The starting design is an 85-residue minibinder that lays a β-sheet against NrdH-redoxin from Rheinheimera.

Target sequence: MSATPLVLYSTWGCHLCEEAQSLLTQQQLSFTVLDIVDDPVAFAKFRTSIPVLGAGFQYLYWPFDQESLRDFINEHSLQGK

Starting binder: GEEPEEEEFESLTIGVKVGGKKYKSVEIDPSEIKSEEEAEELIEDFIEYARENFPVGTKVKIWYLAIDPDGRPFIVKLITFTLEQ

Folding the sequences together gives this model.
Amino acid sequence: MSATPLVLYSTWGCHLCEEAQSLLTQQQLSFTVLDIVDDPVAFAKFRTSIPVLGAGFQYLYWPFDQESLRDFINEHSLQGK
Amino acid sequence: GEEPEEEEFESLTIGVKVGGKKYKSVEIDPSEIKSEEEAEELIEDFIEYARENFPVGTKVKIWYLAIDPDGRPFIVKLITFTLEQ
């Protein structure tokens, strides 16, 4: 485990979440998708904010784009590749 | 009366997971469902179906995903239960 795991907080049917996932994929980032209906803490925290990109205790809230995503990754030393 | 309308949404989707896996989603025109009570009737129909089609002990999650007038997705309600009897 060379880097803090990235988690995309989302749910099924969320079009903005699909867009966020595409941005992450375009930057070849390693991440998991968490459906917030499966996690009561995530649900309470993010049910009106999805999509959200999390790394430990750091969060990047939508809207974000390739540049702000890159800045977030670099600022927090995520994905050491 | 005088009370303002509750939140409005452009669309509503009812999502269902059974045993931790995606099972079904149904997109609903909000003009066809005028109240939470009508949406709950649809949910009750699925609950009865689930009792006949899945084993006792199966975990079921049902949620309402809405898109607000600004195009933002949010989850209105989440119901979680385990089939018994």
């Amino acid at each position: 485990m060379s880097a803090t795991p990235l988690v995309l907080y989302s749910t099924w049917g969320c079009h903005l979440c699909e867009e966020a996932q595409s941005l992450l994929t375009q930057q070849q980032l390693s991440f998991t998708v968490l459906d917030i209906v499966d996690d009561p803490v995530a649900f309470a925290k993010f049910r009106t904010s999805i999509p959200v990109l999390g790394a430990g205790f750091q969060y990047l809230y939508w809207p974000f784009d390739q540049e702000s995503l890159r800045d977030f990754i670099n600022e927090h030393s995520l994905q050491g590749k | 009366g005088e009370e303002p309308e509750e939140e409005e949404f452009e669309s509503l989707t009812i999502g269902v997971k059974v045993g931790g896996k995606k099972y079904k989603s149904v997109e609903i025109d909000p003009s066809e469902i005028k109240s939470e009570e009508e949406a709950e009737e649809l949910i009750e129909d699925f609950i009865e179906y689930a009792r006949e089609n899945f084993p006792v002990g199966t975990k079921v999650k049902i949620w309402y995903l809405a898109i607000d007038p600004d195009g933002r997705p949010f989850i209105v309600k989440l119901i979680t239960f385990t089939l018994e009897q």

The binder's fourth strand runs along the target loop from R47 to I50, with binder I75 pairing backbone to backbone with R47. On the third strand, binder W63 and L65 cover the target loop from T11 to C14, while binder K17 and K61 form salt bridges with the acidic patch made by target D35 and D38. All structures and binding outcomes here come from computational prediction, not measurement.

Each mutant is built on and compared with the best design so far, called the template. Changes always refer to binder residues.

## Mutant 1: L78->F

Consider L78->F on the fourth strand, where leucine rests against target V37 and F43. Relative to the template, predicted affinity is lowered. The mutant cannot be placed reliably on the target, so its contacts are unknown, but the ring may be too bulky here. Leucine stays.

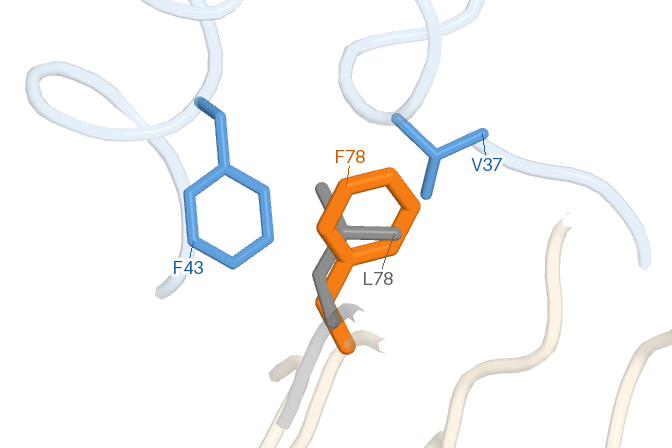
L78->F, with the old side chain in gray, the new one in orange, and target V37 and F43 in blue. Here and below, any dashes link polar atoms that lie close in one sampled model; the text follows the consensus of the predictions, so the two can differ.

## Mutant 2: K22->R

K22->R replaces a second-strand lysine that lies against target W12. Binding holds steady in the model, and the template is unchanged. Arginine also touches W12, suggesting that either long side chain can cover the ring. Elsewhere, binder E3 gains a salt bridge with target R47, while binder R72 loses its hydrogen bond to the backbone of target S49.

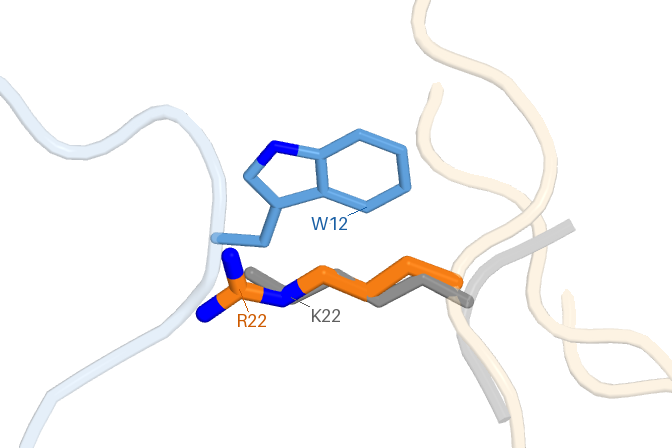
K22->R beside target W12.

## Mutant 3: I75->D

I75->D alters the residue that hydrogen-bonds through its backbone to target R47 and nestles among target T11, I36 and F43. Applied to the template, the change is predicted to disfavor binding and is dropped. No dependable docking emerges. Burying a carboxylate in this largely nonpolar pocket probably strips away its water with little compensation.

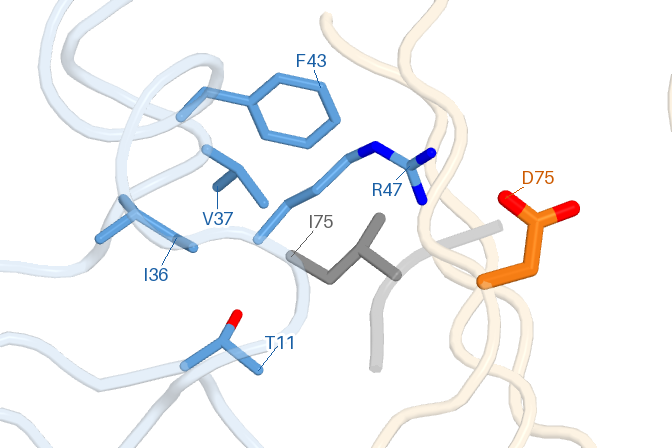
I75->D laid onto the template's pose, among target T11, I36, F43 and R47.

## Mutant 4: P73->K

Consider P73->K, at a fourth-strand proline touching target C14, L16 and I50. Computed affinity falls below the template's, so the change is set aside. The bound arrangement is uncertain, but a long, charged side chain plausibly fits this hydrophobic spot poorly.

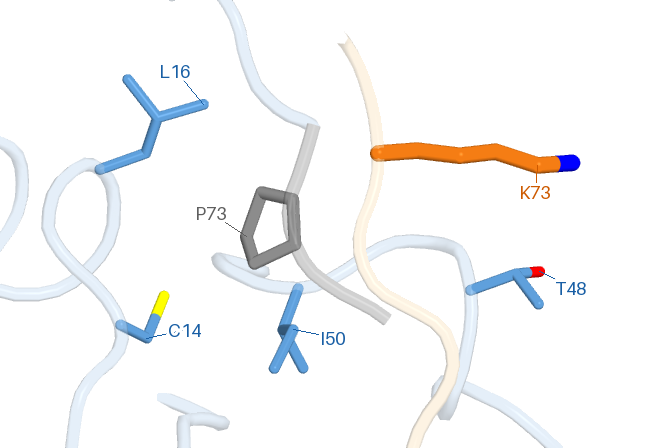
P73->K laid onto the template's pose, near target C14, L16 and I50.

## Mutant 5: I75->S

I75->S puts a small polar residue where isoleucine meets target T11, I36 and F43. Modelled binding drops, and isoleucine stays. Again the binder has no clear placement. Since neutral serine also does worse, charge alone seems not to explain the aspartate result: the pocket probably needs nonpolar bulk.

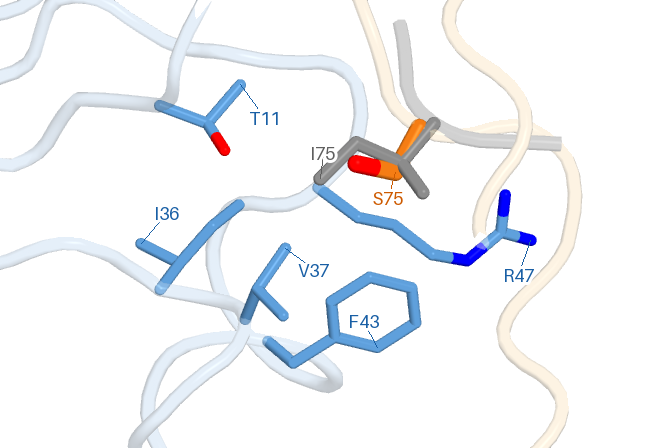
I75->S among target T11, I36, F43 and R47.

## Mutant 6: L65->F

L65->F enlarges a third-strand residue seated on target T11, G13 and C14. The change is expected to disfavor binding and is not kept. The prediction is too uncertain to assign new contacts. Glycine lets a partner approach the target backbone closely, and a rigid ring may hold the two surfaces apart.

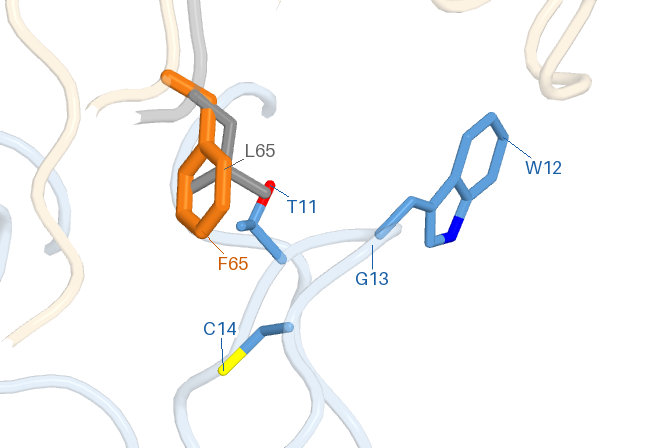
L65->F by the target loop from T11 to C14.

## Mutant 7: K61->R and L78->Y

Consider K61->R together with L78->Y. The lysine hydrogen-bonds to the backbone of target V37 and pairs with target D38, while the leucine touches target V37 and F43. Predicted affinity is greatly lowered, and neither change is kept. No trustworthy complex results. An aromatic at binder position 78 is suspect after L78->F, but this pair cannot tell us how much each change costs.

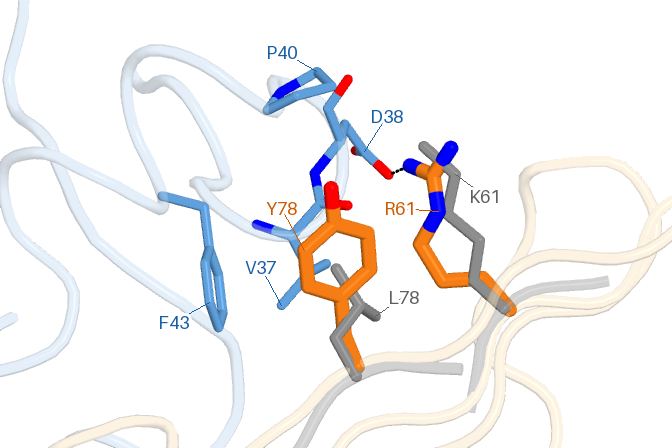
K61->R and L78->Y near target V37, D38, P40 and F43.

## Mutant 8: F74->H

F74->H exchanges the fourth-strand ring that leans on target T48. Binding is about level in the model, so the template keeps phenylalanine. Histidine touches the same threonine, which suggests that this contact tolerates a smaller, more polar ring.

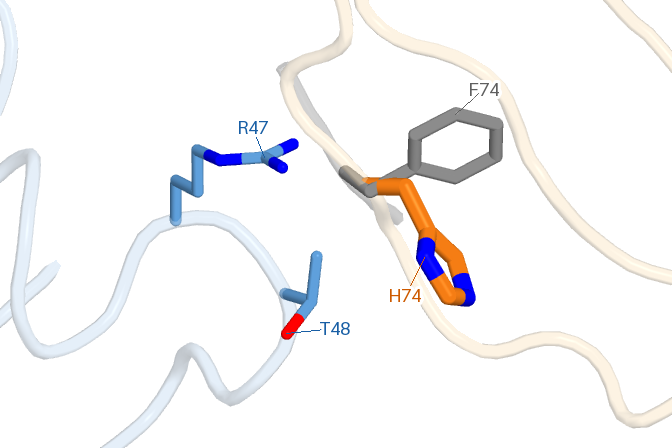
F74->H alongside target R47 and T48.

## Mutant 9: S25->K

S25->K lengthens a second-strand residue in contact with target W12. The change is predicted to favor binding, and this mutant becomes the template. Lysine still meets W12, and its long hydrocarbon stem and positive tip may suit the electron-rich indole better than serine does. Other shifts could also matter: binder W63 gains a hydrogen bond to target T11, binder K17 leaves target V37, and binder R72 loses its bond to target S49.

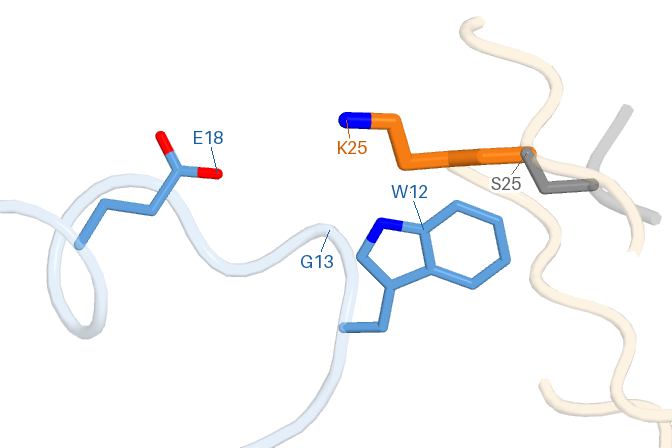
S25->K with target W12, G13 and E18.

## Mutant 10: W63->Y

Consider W63->Y, where tryptophan hydrogen-bonds to target T11 and lies against target W12 and V37. Computed affinity is essentially unchanged, and the template stays as it is. Tyrosine keeps the V37 contact but trades the others for a hydrogen bond to the backbone of W12. The gain and losses appear to balance.

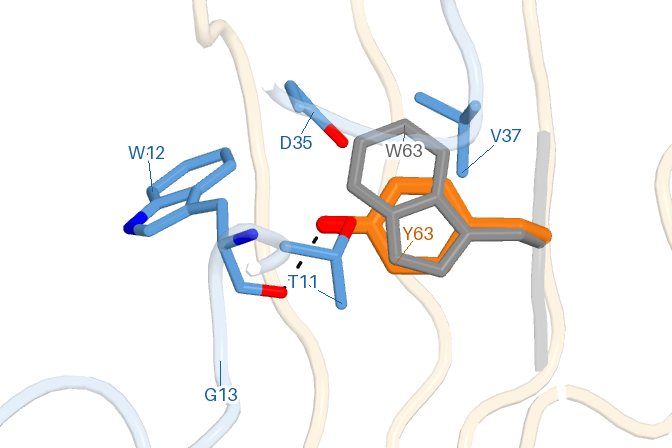
W63->Y among target T11, W12 and V37.

## Mutant 11: P73->A

P73->A trims the proline that touches target C14, L16 and I50. Modelled binding rises, and alanine joins K25 in the template. Alanine keeps only I50 of those partners but now forms a backbone-to-backbone hydrogen bond with it, and binder I67 reaches target H15. Proline has no backbone NH to donate, so alanine likely helps by extending the strand's pairing with the target loop.

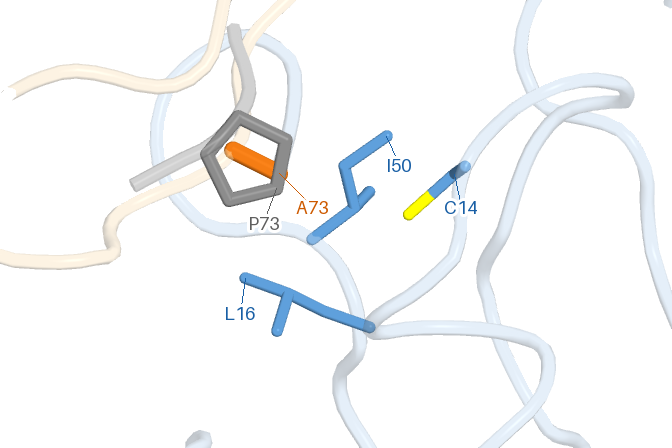
P73->A near target C14, L16 and I50.

## Mutant 12: A73->L

A73->L enlarges the alanine that both touches and hydrogen-bonds to target I50. The change strongly disfavors predicted binding, so alanine stays. Leucine reaches target C14, L16 and I50, as proline does, but the backbone bond is gone. Taken with proline and lysine, this suggests that a small residue allowing close backbone pairing is worth more here than extra side-chain contact.

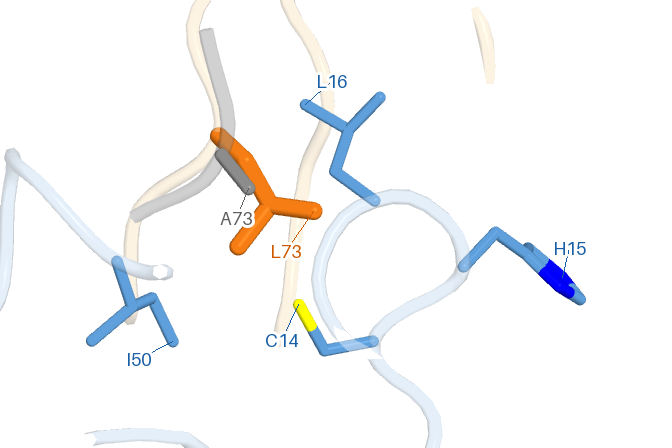
A73->L near target C14, H15, L16 and I50.

## Mutant 13: T58->S and W63->Y

Consider T58->S with W63->Y, both on the third strand. The threonine has no stable contact with the target, and in this template the tryptophan touches target W12 and V37 without bonding to target T11. Predicted affinity is raised, and both changes enter the template.

Serine makes no lasting contact either, while tyrosine again bonds to the backbone of target W12 and touches V37. Binder K25 now reaches target G13, and binder K61 settles against target V37. Tyrosine may be a better trade once tryptophan has no hydrogen bond to lose. However, W63->Y alone is neutral on an earlier template and T58->S is untested alone, so neither can take the credit.

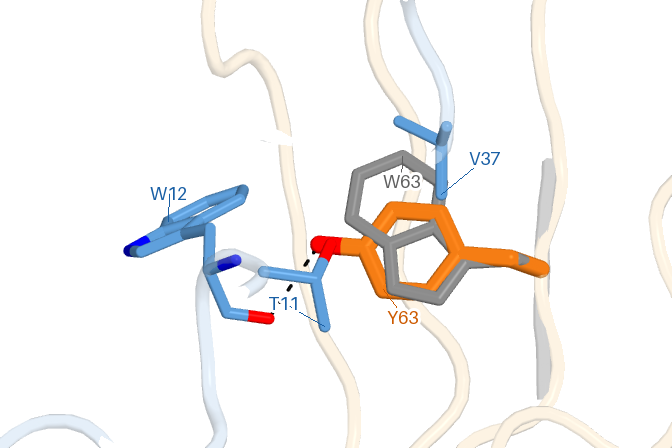
W63->Y with target T11, W12 and V37.

## Mutant 14: L65->V

L65->V shortens the side chain covering target T11, G13 and C14. Binding drops in the model, and leucine is retained. Valine keeps T11 and C14 but misses G13. Binder Y63 gains contact with target T11 and W12, while binder K61 loses its bond to the backbone of target V37. With phenylalanine also worse, leucine seems to offer reach without excess bulk.

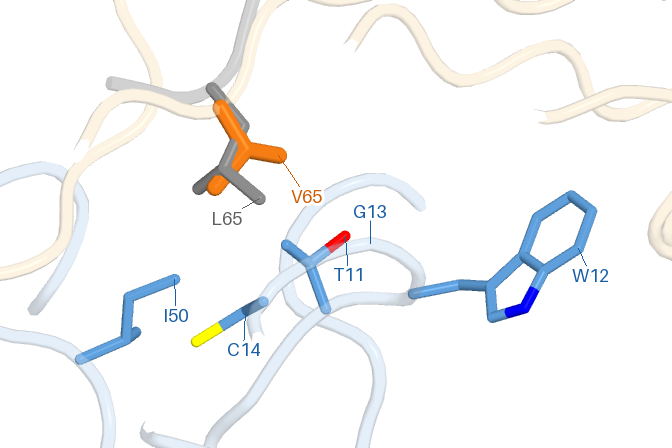
L65->V by target T11, W12, G13 and C14.

## Mutant 15: E48->R

E48->R reverses a charge on the binder's helix, at a position with no persistent target contact. The change is computed to be binding-neutral and is not adopted. Arginine does not engage the target either, which probably explains the indifference.

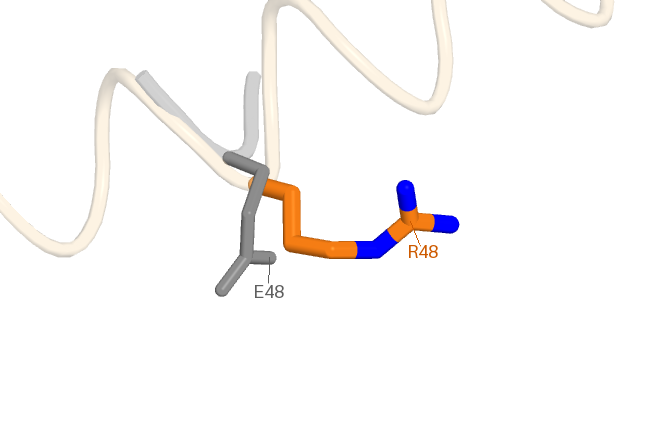
E48->R, with no target residue close enough to be drawn.

## Mutant 16: D29->K and V76->P

Consider D29->K with V76->P. The aspartate sits in a loop with no regular target contact, and the fourth-strand valine only grazes target R47. Predicted affinity is sharply lowered, and both changes are discarded. Lysine makes no stable contact, while proline's backbone accepts a hydrogen bond from R47, so the contacts do not explain the loss. Proline may distort the strand beside binder I75, though its effect cannot be separated from the charge reversal.

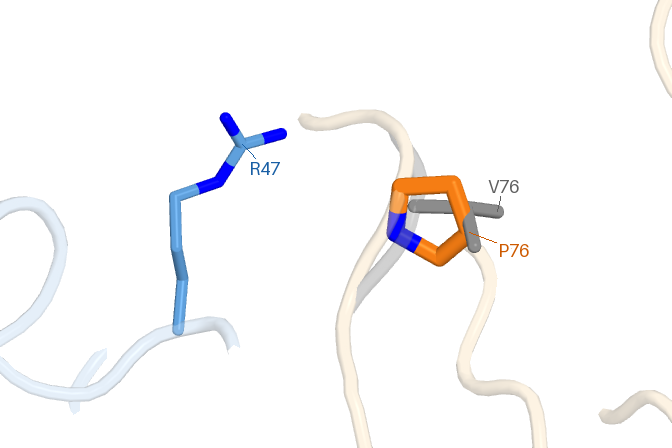
V76->P beside target R47.

## The final design

The best design is mutant 13, which carries S25->K, T58->S, W63->Y and P73->A. Its predicted binding is far better than the starting design's, and its interface is modelled with moderate confidence.

Final binder: GEEPEEEEFESLTIGVKVGGKKYKKVEIDPSEIKSEEEAEELIEDFIEYARENFPVGSKVKIYYLAIDPDGRAFIVKLITFTLEQ

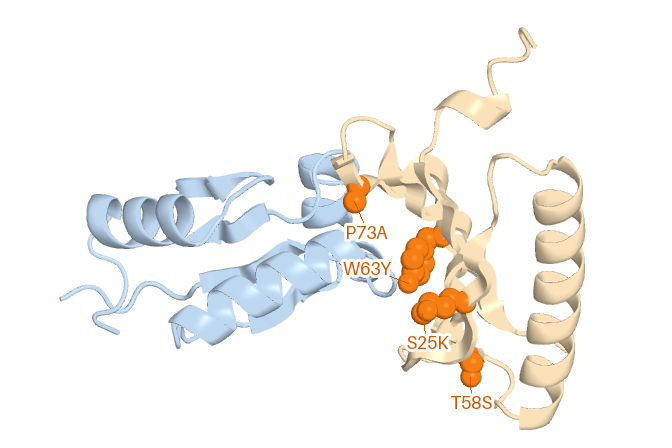
The whole final complex, with the target pale blue, the binder pale orange, and side chains that differ from the start as orange spheres.

The predictions favor a binder strand that pairs its backbone with target R47 and I50. That calls for a small residue with a free NH, such as alanine, at binder position 73, and a nonpolar isoleucine at 75 to fill the pocket of target T11, I36 and F43. Among the residues tried, leucine is preferred both at binder position 65, over target G13, and at 78, against target F43.

Around target W12, the models favor lysine over serine at binder position 25, and accept lysine or arginine at 22 and tyrosine or tryptophan at 63. Binder position 74 takes phenylalanine or histidine. Binder K17 pairs with target D35 and D38, and binder K61 holds target V37, though neither lysine is tested alone. The changes to avoid, as predicted, are polar residues at binder position 75, long side chains or proline at 73, aromatics at 65 or 78, a shorter side chain at 65, and possibly proline at 76.